The target was the geranylgeranyl transferase type II subunit beta from Planctomycetota.

Target sequence: MLSYLAQLALRLAAAMAELPESLRDRHAAHLLAAQAADGGFAGREGDSDLYYTSFGLRSLSMLGQLYGEPAERAARFLRSRLDGRETVIDTLSLVYGAALLEMSAGIDVLADAPSDWRDTLVQRLERYRRPDGGYAKASEGRASSTYHSFLVLLCRELLDRPLPEPQRMVDFVVSQQSPEGGFREIRAGKRAGTNPTAAAIGVLRILDALDQNVRHSTIEFLVGMQTDEGGLRANTRIPIADLLSSMTGVLTLADLGGLDRIERDAARRYVLALEGPDGGFRAAAWDDAYDVEYTFYGLSCLALLTADTADAAG

Starting minibinder: MSKEFKKLPLSEKTKKELAELYEELKKEKEGLTPSLFLKATFPRKKPFADKDEQLEEIKKEIEEEKKKE

Here is the predicted structure of the unmutated complex.
């Protein structure tokens, strides 16, 4: 059984293949030009890092362009980062980037890693575990987070190291549900959000713990996140859409069989309005800059809204 | 309504809602500008932060902008 992220990568590539060649070529050129001299990718500021590199690799993989010289350069970048102390998100970024290079280009980034490297990484992730079964974004001082719990689960799947006591993570995630029908990021939070809802559903689907009441209430919550711009907003207090919320909400609705419940053409127009003339995507209507993270969200969201695979879960 | 909100490609209803939220937060955060407020609605490496984290990040950005001046 392929991991959740590997299945998602294949699904997005298949969906992207249904889009026009000119669109795919434009964004591929944008991404290849953005690859730094060290083989990695950077955000809007600063040097290449694991986080933005993972989005570059995910985007190139989705476009069928992660092979040859760009893939070899990315592999060198990932190898240069094997010895760092990494957060949960950086650990996932490294492991997922390596998996993409193996899947797409046949490159074994971790061929020379110590034989126990997988066990070492999962042991480090356990530092983030909390008594309630969730995982926090910091090793100390922070409460369990729906998003970071999902990241740890994704990382364990890629590492082929099952989550210990998975029912405890299910219990944590269920406890994050709000009366609005969506999920909160932390227990102390006042309201559900689109992104923590997508993370919660990801956890419940991976752990085979999604019931019909949760499915139905989640669909209703996410439908309510669509704005008059066409995209989805982060939560009920924020009146404007953003591309991260739009992508994660659209993906989650597709997985739940509820994508036809939103105005799909309006959502597609919203995403297209954020496209740069030479490729790349902006984050929101107010934003005037592009980066590789939001380019991945734009491509993914557009593919999911256009392709017949939108209801893959059903 | 600020010049920055008026020029956004948003409906008049959405611009009003955005301006009302901005005015509410401005009362809580000394020095909040429309530009900084809009940046705070953009979840960078934190796909979503709760209201308190968003407000603290806005405060930190205001202090960084003041240092540049």
């Amino acid at each position: 059984m392929l991991s959740y992220l590997a299945q998602l990568a294949l699904r997005l590539a298949a969906a992207m293949a249904e889009l026009p060649e000119s669109l795919r070529d434009r964004h591929a050129a944008h991404l290849l030009a953005a690859q730094a001299a060290d083989g990695g990718f950077a955000g809007r500021e600063g040097d290449s890092d694991l986080y933005y590199t993972s989005f570059g690799l995910r985007s190139l993989s989705m476009l069928g362009q992660l092979y040859g010289e760009p893939a070899e350069r990315a592999a060198r970048f990932l190898r240069s980062r094997l010895d760092g102390r990494e957060t949960v998100i950086d650990t996932l970024s490294l492991v997922y980037g390596a998996a993409l290079l193996e899947m797409s280009a046949g490159i074994d980034v971790l061929a020379d890693a110590p034989s126990d490297w997988r066990d070492t990484l999962v042991q480090r992730l356990e530092r983030y575990r909390r008594p309630d079964g969730g995982y926090a974004k910091a090793s100390e001082g922070r409460a369990s987070s729906t998003y970071h719990s999902f990241l740890v689960l994704l990382c364990r799947e890629l590492l082929d190291r099952p989550l210990p006591e998975p029912q405890r993570m299910v219990d944590f995630v269920v406890s994050q549900q709000s009366p609005e029908g969506g999920f909160r990021e932390i227990r102390a939070g006042k309201r559900a959000g689109t992104n923590p809802t997508a993370a919660a559903i990801g956890v419940l689907r991976i752990l085979d713990a999604l019931d019909q009441n949760v499915r139905h209430s989640t669909i209703e919550f996410l439908v309510g996140m669509q704005t008059d711009e066409g995209g989805l907003r982060a939560n009920t207090r924020i009146p404007i859409a953003d591309l991260l919320s739009s992508m994660t909400g659209v993906l989650t609705l597709a997985d739940l069989g509820g994508l036809d419940r939103i105005e799909r053409d309006a959502a597609r127009r919203y995403v297209l309005a954020l496209e740069g003339p030479d490729g790349g995507f902006r984050a929101a209507a107010w934003d005037d800059a592009y980066d590789v993270e939001y380019t991945f969200y734009g491509l993914s969201c557009l593919a999911l809204l256009t392709a017949d695979t939108a209801d893959a879960a059903g | 309504m600020s010049k920055e909100f008026k020029k956004l490609p948003l409906s008049e209803k959405t611009k009003k809602e955005l301006a009302e939220l901005y005015e509410e937060l401005k009362k809580e955060k000394e020095g909040l500008t429309p530009s900084l407020f809009l940046k705070a609605t953009f979840p960078r490496k934190k796909p979503f932060a709760d209201k308190d984290e968003q407000l603290e990040e806005i405060k930190k950005e205001i202090e960084e902008e003041k240092k540049k001046e």

None of these binders was made or assayed; all structures and binding effects are predictions.

The first variant changed binder serine 11 to histidine and was predicted to diminish binding greatly. Ser11, in a loop, had formed a hydrogen bond with target Asp228, whereas the variant could not be placed reliably on the target. A small hydroxyl probably met this carboxylate at a distance that a larger side chain could not accommodate.

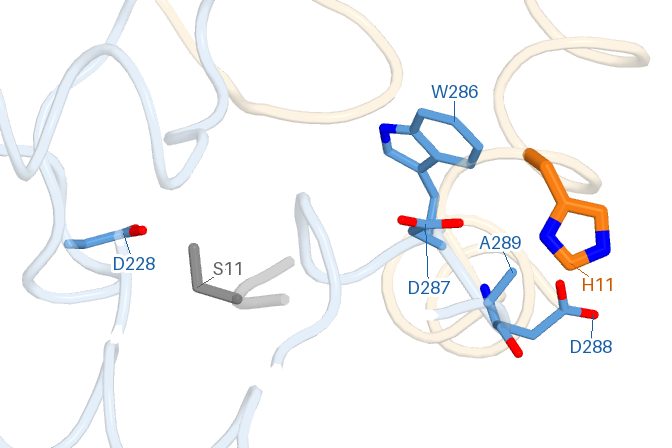
Serine 11 to histidine, overlaid on the earlier pose near target Asp228 and Trp286, with the old side chain gray, the new one orange and target residues blue. These views use one predicted model apiece and draw its polar contacts as dashes; a bond that most other predictions lack is treated as absent in the text.

Mutating lysine 51 to phenylalanine, in helix 4, made the modelled interaction much stronger. The lysine had no consistent partner, but the ring lay against target Ile238, plausibly covering a nonpolar surface. Elsewhere, binder Glu28 gained a salt bridge to target Arg237, binder Glu53 lost one to target Arg142, and binder Leu10 and Thr41 replaced Phe42 against target Trp286. This variant became the baseline.

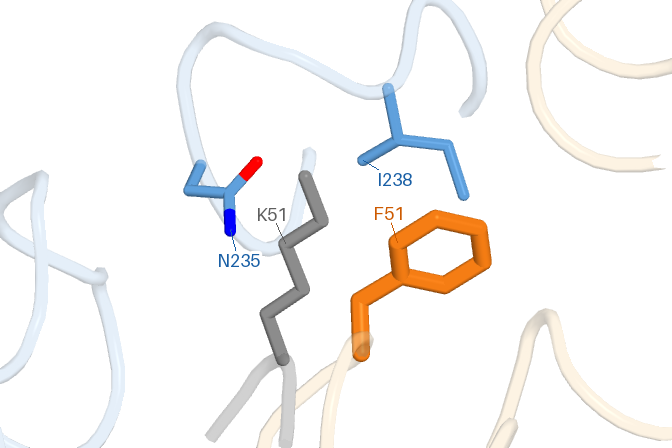
Lysine 51 to phenylalanine beside target Asn235 and Ile238, with the old binder overlaid on the new pose.

A variant combining leucine 25 to valine, lysine 29 to valine and aspartate 52 to proline outperformed that baseline in silico. Position 25 still only grazed target Arg237, and position 29 still had no stable contact. Pro52 gave up a salt bridge to target Arg191, while binder Glu53 no longer sat near the like charge of target Glu185. Reduced repulsion, or a proline stiffening the start of helix 4, may have helped, but the contacts gave no clear explanation. All three mutations were carried forward.

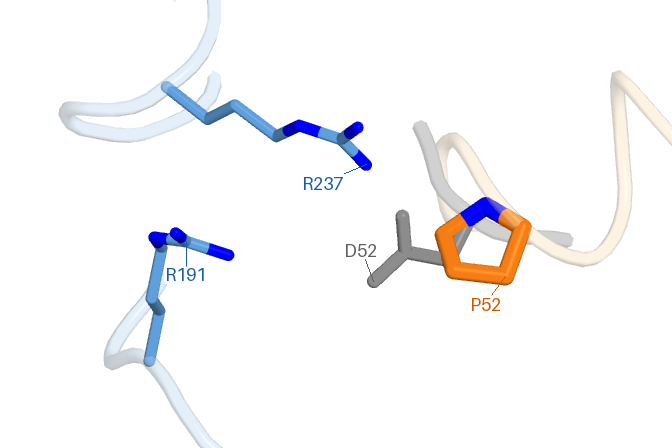
Aspartate 52 to proline, with target Arg191 and Arg237.

Changing phenylalanine 42 to leucine, in the loop after helix 3, was expected to reduce affinity. The ring had touched target Ala283, Ala284 and Asp287; leucine kept Ala283 and reached Trp286 instead of the other two. Binder Leu38 also lost its backbone hydrogen bond to Trp286. In this setting the smaller side chain apparently seated the loop less well, despite a new salt bridge between binder Lys45 and target Asp49.

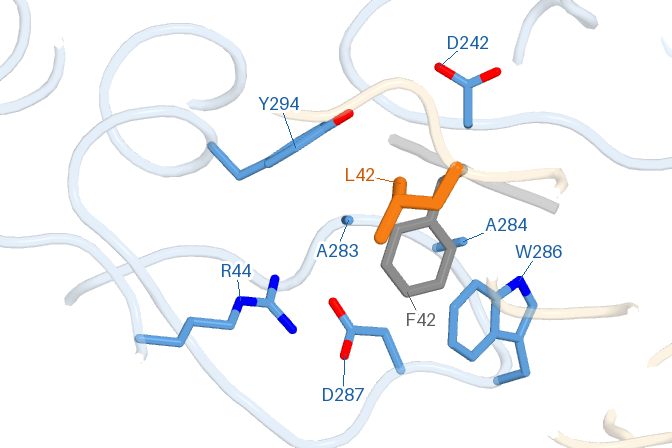
Phenylalanine 42 to leucine among target Ala283, Ala284, Trp286 and Asp287.

The mutation of phenylalanine 51 to isoleucine was predicted to be harmful. Both side chains contacted target Ile238, so hydrophobic contact alone did not account for the difference. The broad aromatic face may have covered that residue better than a branched chain, and isoleucine is also an imperfect fit for a helix. Phe51 was retained.

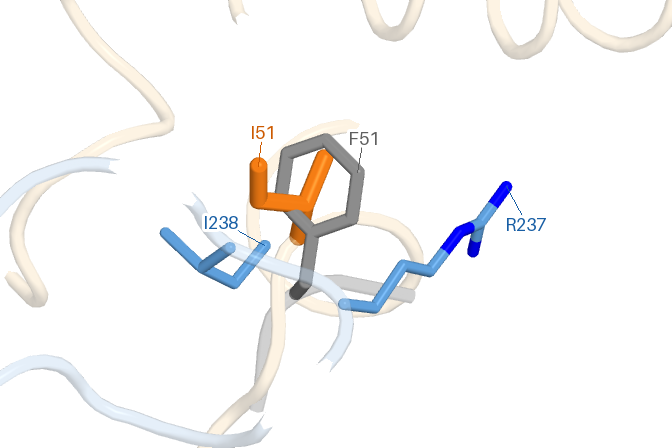
Phenylalanine 51 to isoleucine next to target Arg237 and Ile238.

With leucine 38 changed to tryptophan in helix 3, the modelled interaction became much weaker. The new residue still rested against target Trp286, but the backbone hydrogen bond to it disappeared. Binder Thr41, Phe42 and Pro43 lost contacts with target Ile240, Asp287 and Leu244, respectively, suggesting that the bulky indole displaced the neighbouring segment.

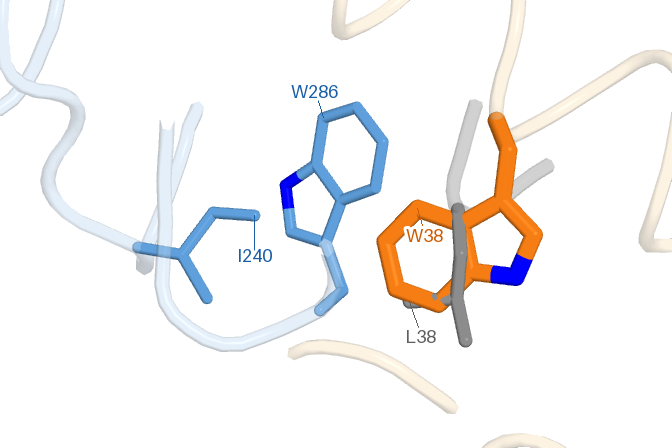
Leucine 38 to tryptophan, with target Ile240 and Trp286.

The variant carrying binder arginine 44 to tyrosine underperformed in silico. Either residue lay against the target's own Arg44, but the tyrosine variant lacked a backbone hydrogen bond to target Tyr52. The mutation may have altered the path of the loop, at a cost that a new contact between binder Phe48 and target Leu244 did not repay.

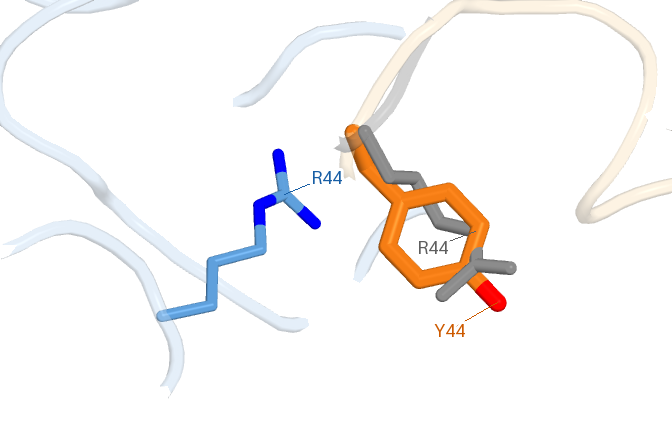
Binder arginine 44 to tyrosine beside the target's Arg44.

Together, serine 11 to arginine, leucine 38 to phenylalanine and lysine 45 to isoleucine were expected to reduce affinity sharply. No dependable binding arrangement emerged. In the baseline, Ser11 had bonded to target Asp228, Leu38 had engaged target Trp286, and Lys45 had only brushed target Glu45 and Tyr52. The effects could not be separated, although the result agreed with the earlier penalties for enlarging positions 11 and 38. A positive charge near Asp228 did not rescue the combination.

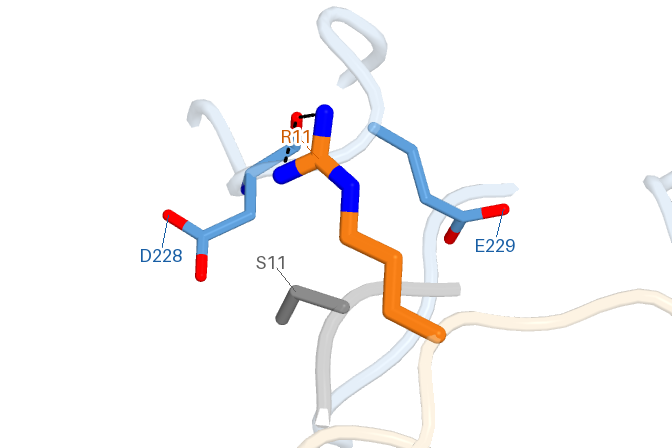
Serine 11 to arginine near target Asp228 and Glu229.

The next variant joined leucine 10 to valine, phenylalanine 42 to glutamine and proline 43 to isoleucine, and was predicted to diminish binding. The shorter Val10 kept target Glu229 and Ile240 but no longer reached Trp286. Gln42 formed hydrogen bonds to target Trp286 and the backbone of Ala241. Ile43 met target Ala283 and Trp286, abandoning the proline's contact with Leu244 and its backbone hydrogen bond to Tyr294. The new polar bonds seemingly failed to offset lost packing and loop rigidity, though no single mutation could be blamed.

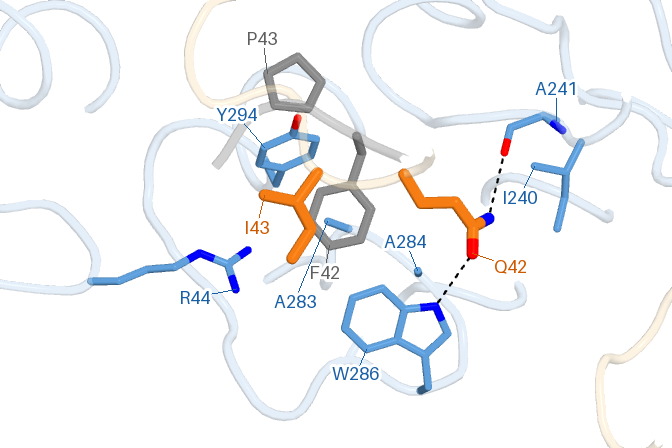
Phenylalanine 42 to glutamine and proline 43 to isoleucine, with target Ala241, Ala283, Trp286 and Tyr294.

Introducing leucine 21 to alanine, leucine 38 to phenylalanine and arginine 44 to valine weakened the modelled interaction considerably. Leu21, in helix 2, had lain against target Arg237 and Ile238, whereas alanine hardly reached the surface. Phe38 made only marginal contact with target Trp286, and Val44 still touched target Arg44 but lacked the backbone bond to Tyr52. Binder Glu24 also lost its salt bridge to Arg237. Loosening at several sites probably added up, and the baseline stayed unchanged.

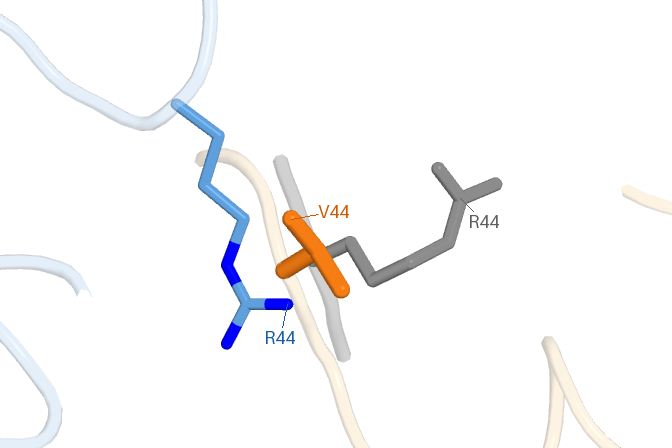
Binder arginine 44 to valine beside the target's Arg44.

Pairing leucine 18 to alanine with phenylalanine 42 to leucine was predicted to boost binding. Ala18, in helix 2, kept target Ile240 but released Pro239, and Leu42 contacted target Asp242, Ala283 and Trp286. The binder shifted, bringing its Thr41 onto target Ile238 and its Pro43 onto target Ala234 and Asp242, although some contacts were lost, including the backbone bond from Leu38 to Trp286. Since Leu42 alone had been unfavourable on the same baseline, Ala18 made the difference in its presence, perhaps by leaving room for the binder to settle differently. Both mutations entered the baseline.

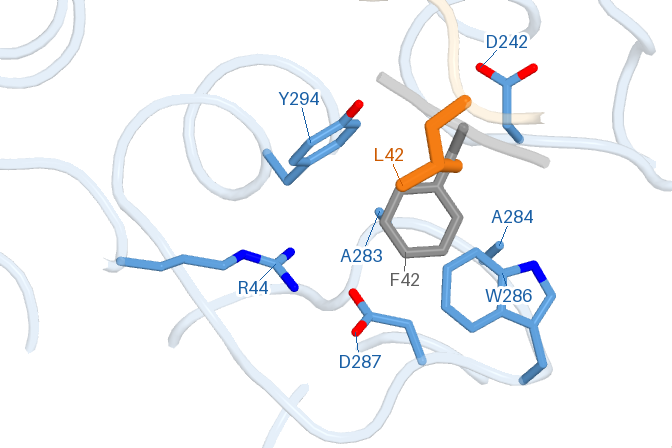
Phenylalanine 42 to leucine, with target Asp242, Ala283 and Trp286.

A variant with leucine 10 to asparagine, proline 43 to tryptophan and phenylalanine 48 to arginine underperformed severely in silico. Its position on the target could not be assigned with confidence. All three loop residues had provided packing: Leu10 against target Glu229 and Ile240, Pro43 against target Ala234, Asp242 and Leu244, and Phe48 against target Lys137, Tyr147, His148 and Glu185. Polar, oversized and charged replacements, respectively, could each have disrupted these fits.

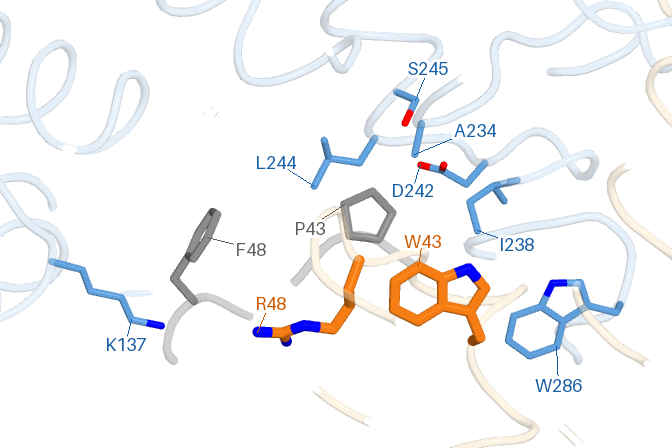
Phenylalanine 48 to arginine and proline 43 to tryptophan, overlaid on the earlier pose near target Lys137, Ala234, Asp242 and Leu244.

Glutamate 17 to leucine, made together with phenylalanine 48 to leucine, was predicted to be very harmful. Position 17 kept its contact with target Pro239. Leu48, however, retained only target Tyr147, losing His148, Glu185 and Lys137, including a backbone hydrogen bond to that lysine. This pointed to the missing ring as the likelier cause, although neither mutation was examined alone.

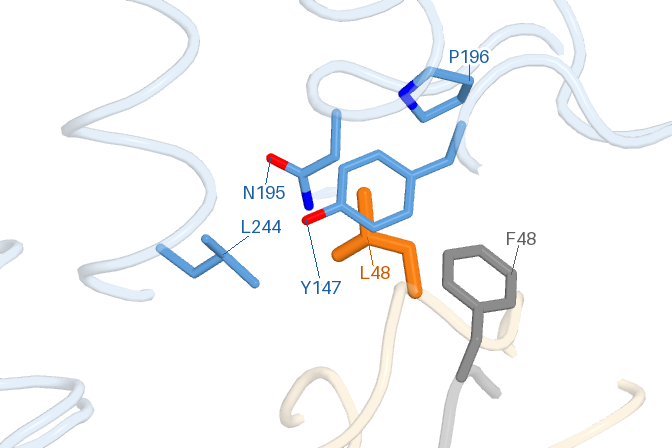
Phenylalanine 48 to leucine near target Tyr147, Asn195 and Leu244, with the old binder overlaid on the new pose.

A large reduction in affinity was expected from leucine 10 to arginine combined with glutamate 17 to aspartate. The variant yielded no trustworthy pose. Arginine might have complemented target Glu229, but it put a charge where leucine had also covered the nonpolar Ile240. Aspartate, shorter than glutamate and less suited to a helix, may have compromised the contact of helix 2 with target Pro239.

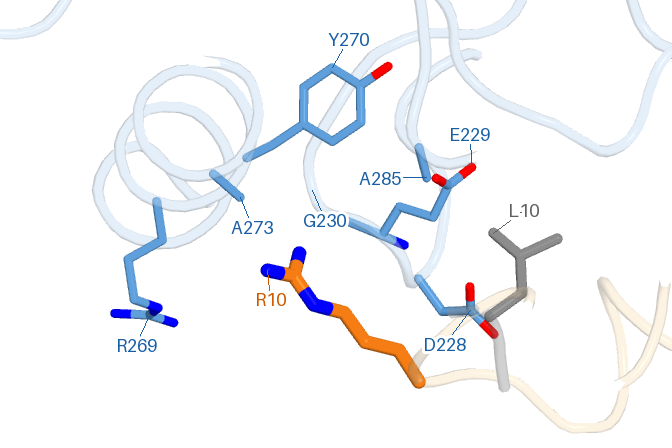
Leucine 10 to arginine, overlaid on the earlier pose near target Asp228, Glu229 and Ala285.

When proline 9 to threonine, alanine 18 to leucine and lysine 46 to isoleucine were combined, the modelled interaction grew weaker. Thr9 lost the proline's contact with target Ala285, while Leu18 regained target Pro239. Ile46 could not replace the lysine's salt bridges to target Asp49 and Asp90, and it also left target Tyr51. The binder shifted, and its Lys45 came away from target Tyr51, Tyr147 and Leu244. Lost charge pairing and restored bulk at position 18 were both plausible contributors.

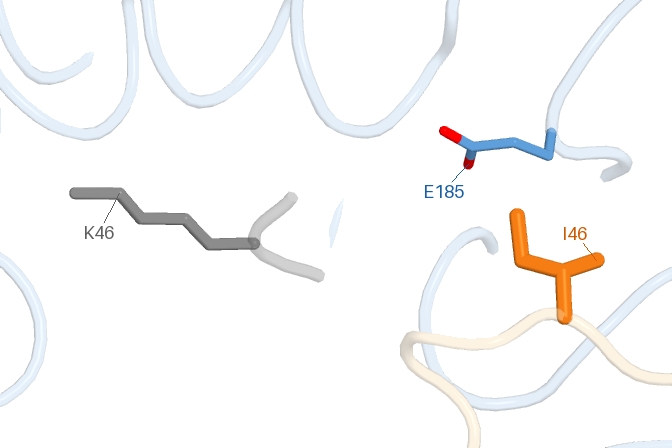
Lysine 46 to isoleucine near target Glu185, with the old binder overlaid on the new pose.

The best design overall was the baseline carrying Ala18, Val25, Val29, Leu42, Phe51 and Pro52. It far outperformed the starting binder in silico, and its interface was predicted with confidence.

Final minibinder: MSKEFKKLPLSEKTKKEAAELYEEVKKEVEGLTPSLFLKATLPRKKPFADFPEQLEEIKKEIEEEKKKE

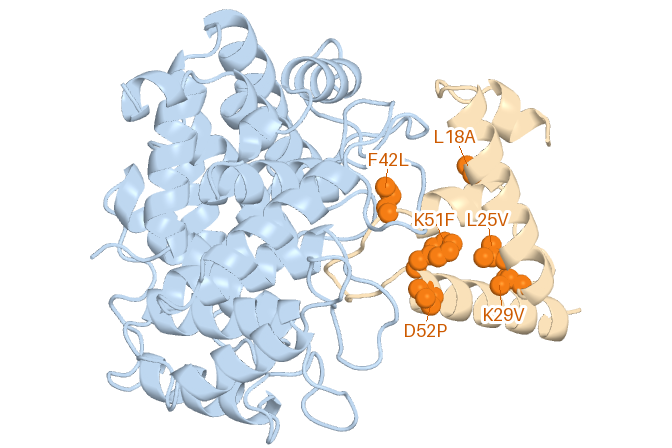
The whole final complex, with the target pale blue, the binder pale orange and the side chains that differ from the start as orange spheres.

Taken together, the predictions favoured a binder that covered the target's nonpolar stretch from Ile238 to Ile240. The clearest gain came from phenylalanine at binder position 51, against Ile238, with Leu10, Thr14, Glu17, Ala18 and Thr41 covering more of that stretch. Beside it, a small hydroxyl side chain at position 11 suited target Asp228. Around target Trp286 and Leu244, the preferred binder residues were of moderate size: leucine at 38, proline at 43, and leucine at 42 when accompanied by alanine at 18. Combined mutations also suggested keeping an aromatic ring at 48, against target Tyr147 and His148, and a positive charge at 46, facing target Asp49 and Asp90. Salt bridges from binder Glu24 to target Arg237, and from binder Glu53 to target Lys137 and Arg142, were present but never probed directly. The predictions argued against extra bulk at 11 or 38, isoleucine at 51 and tyrosine at 44 and, less directly, against polar or charged residues at 10 and removal of the ring at 48.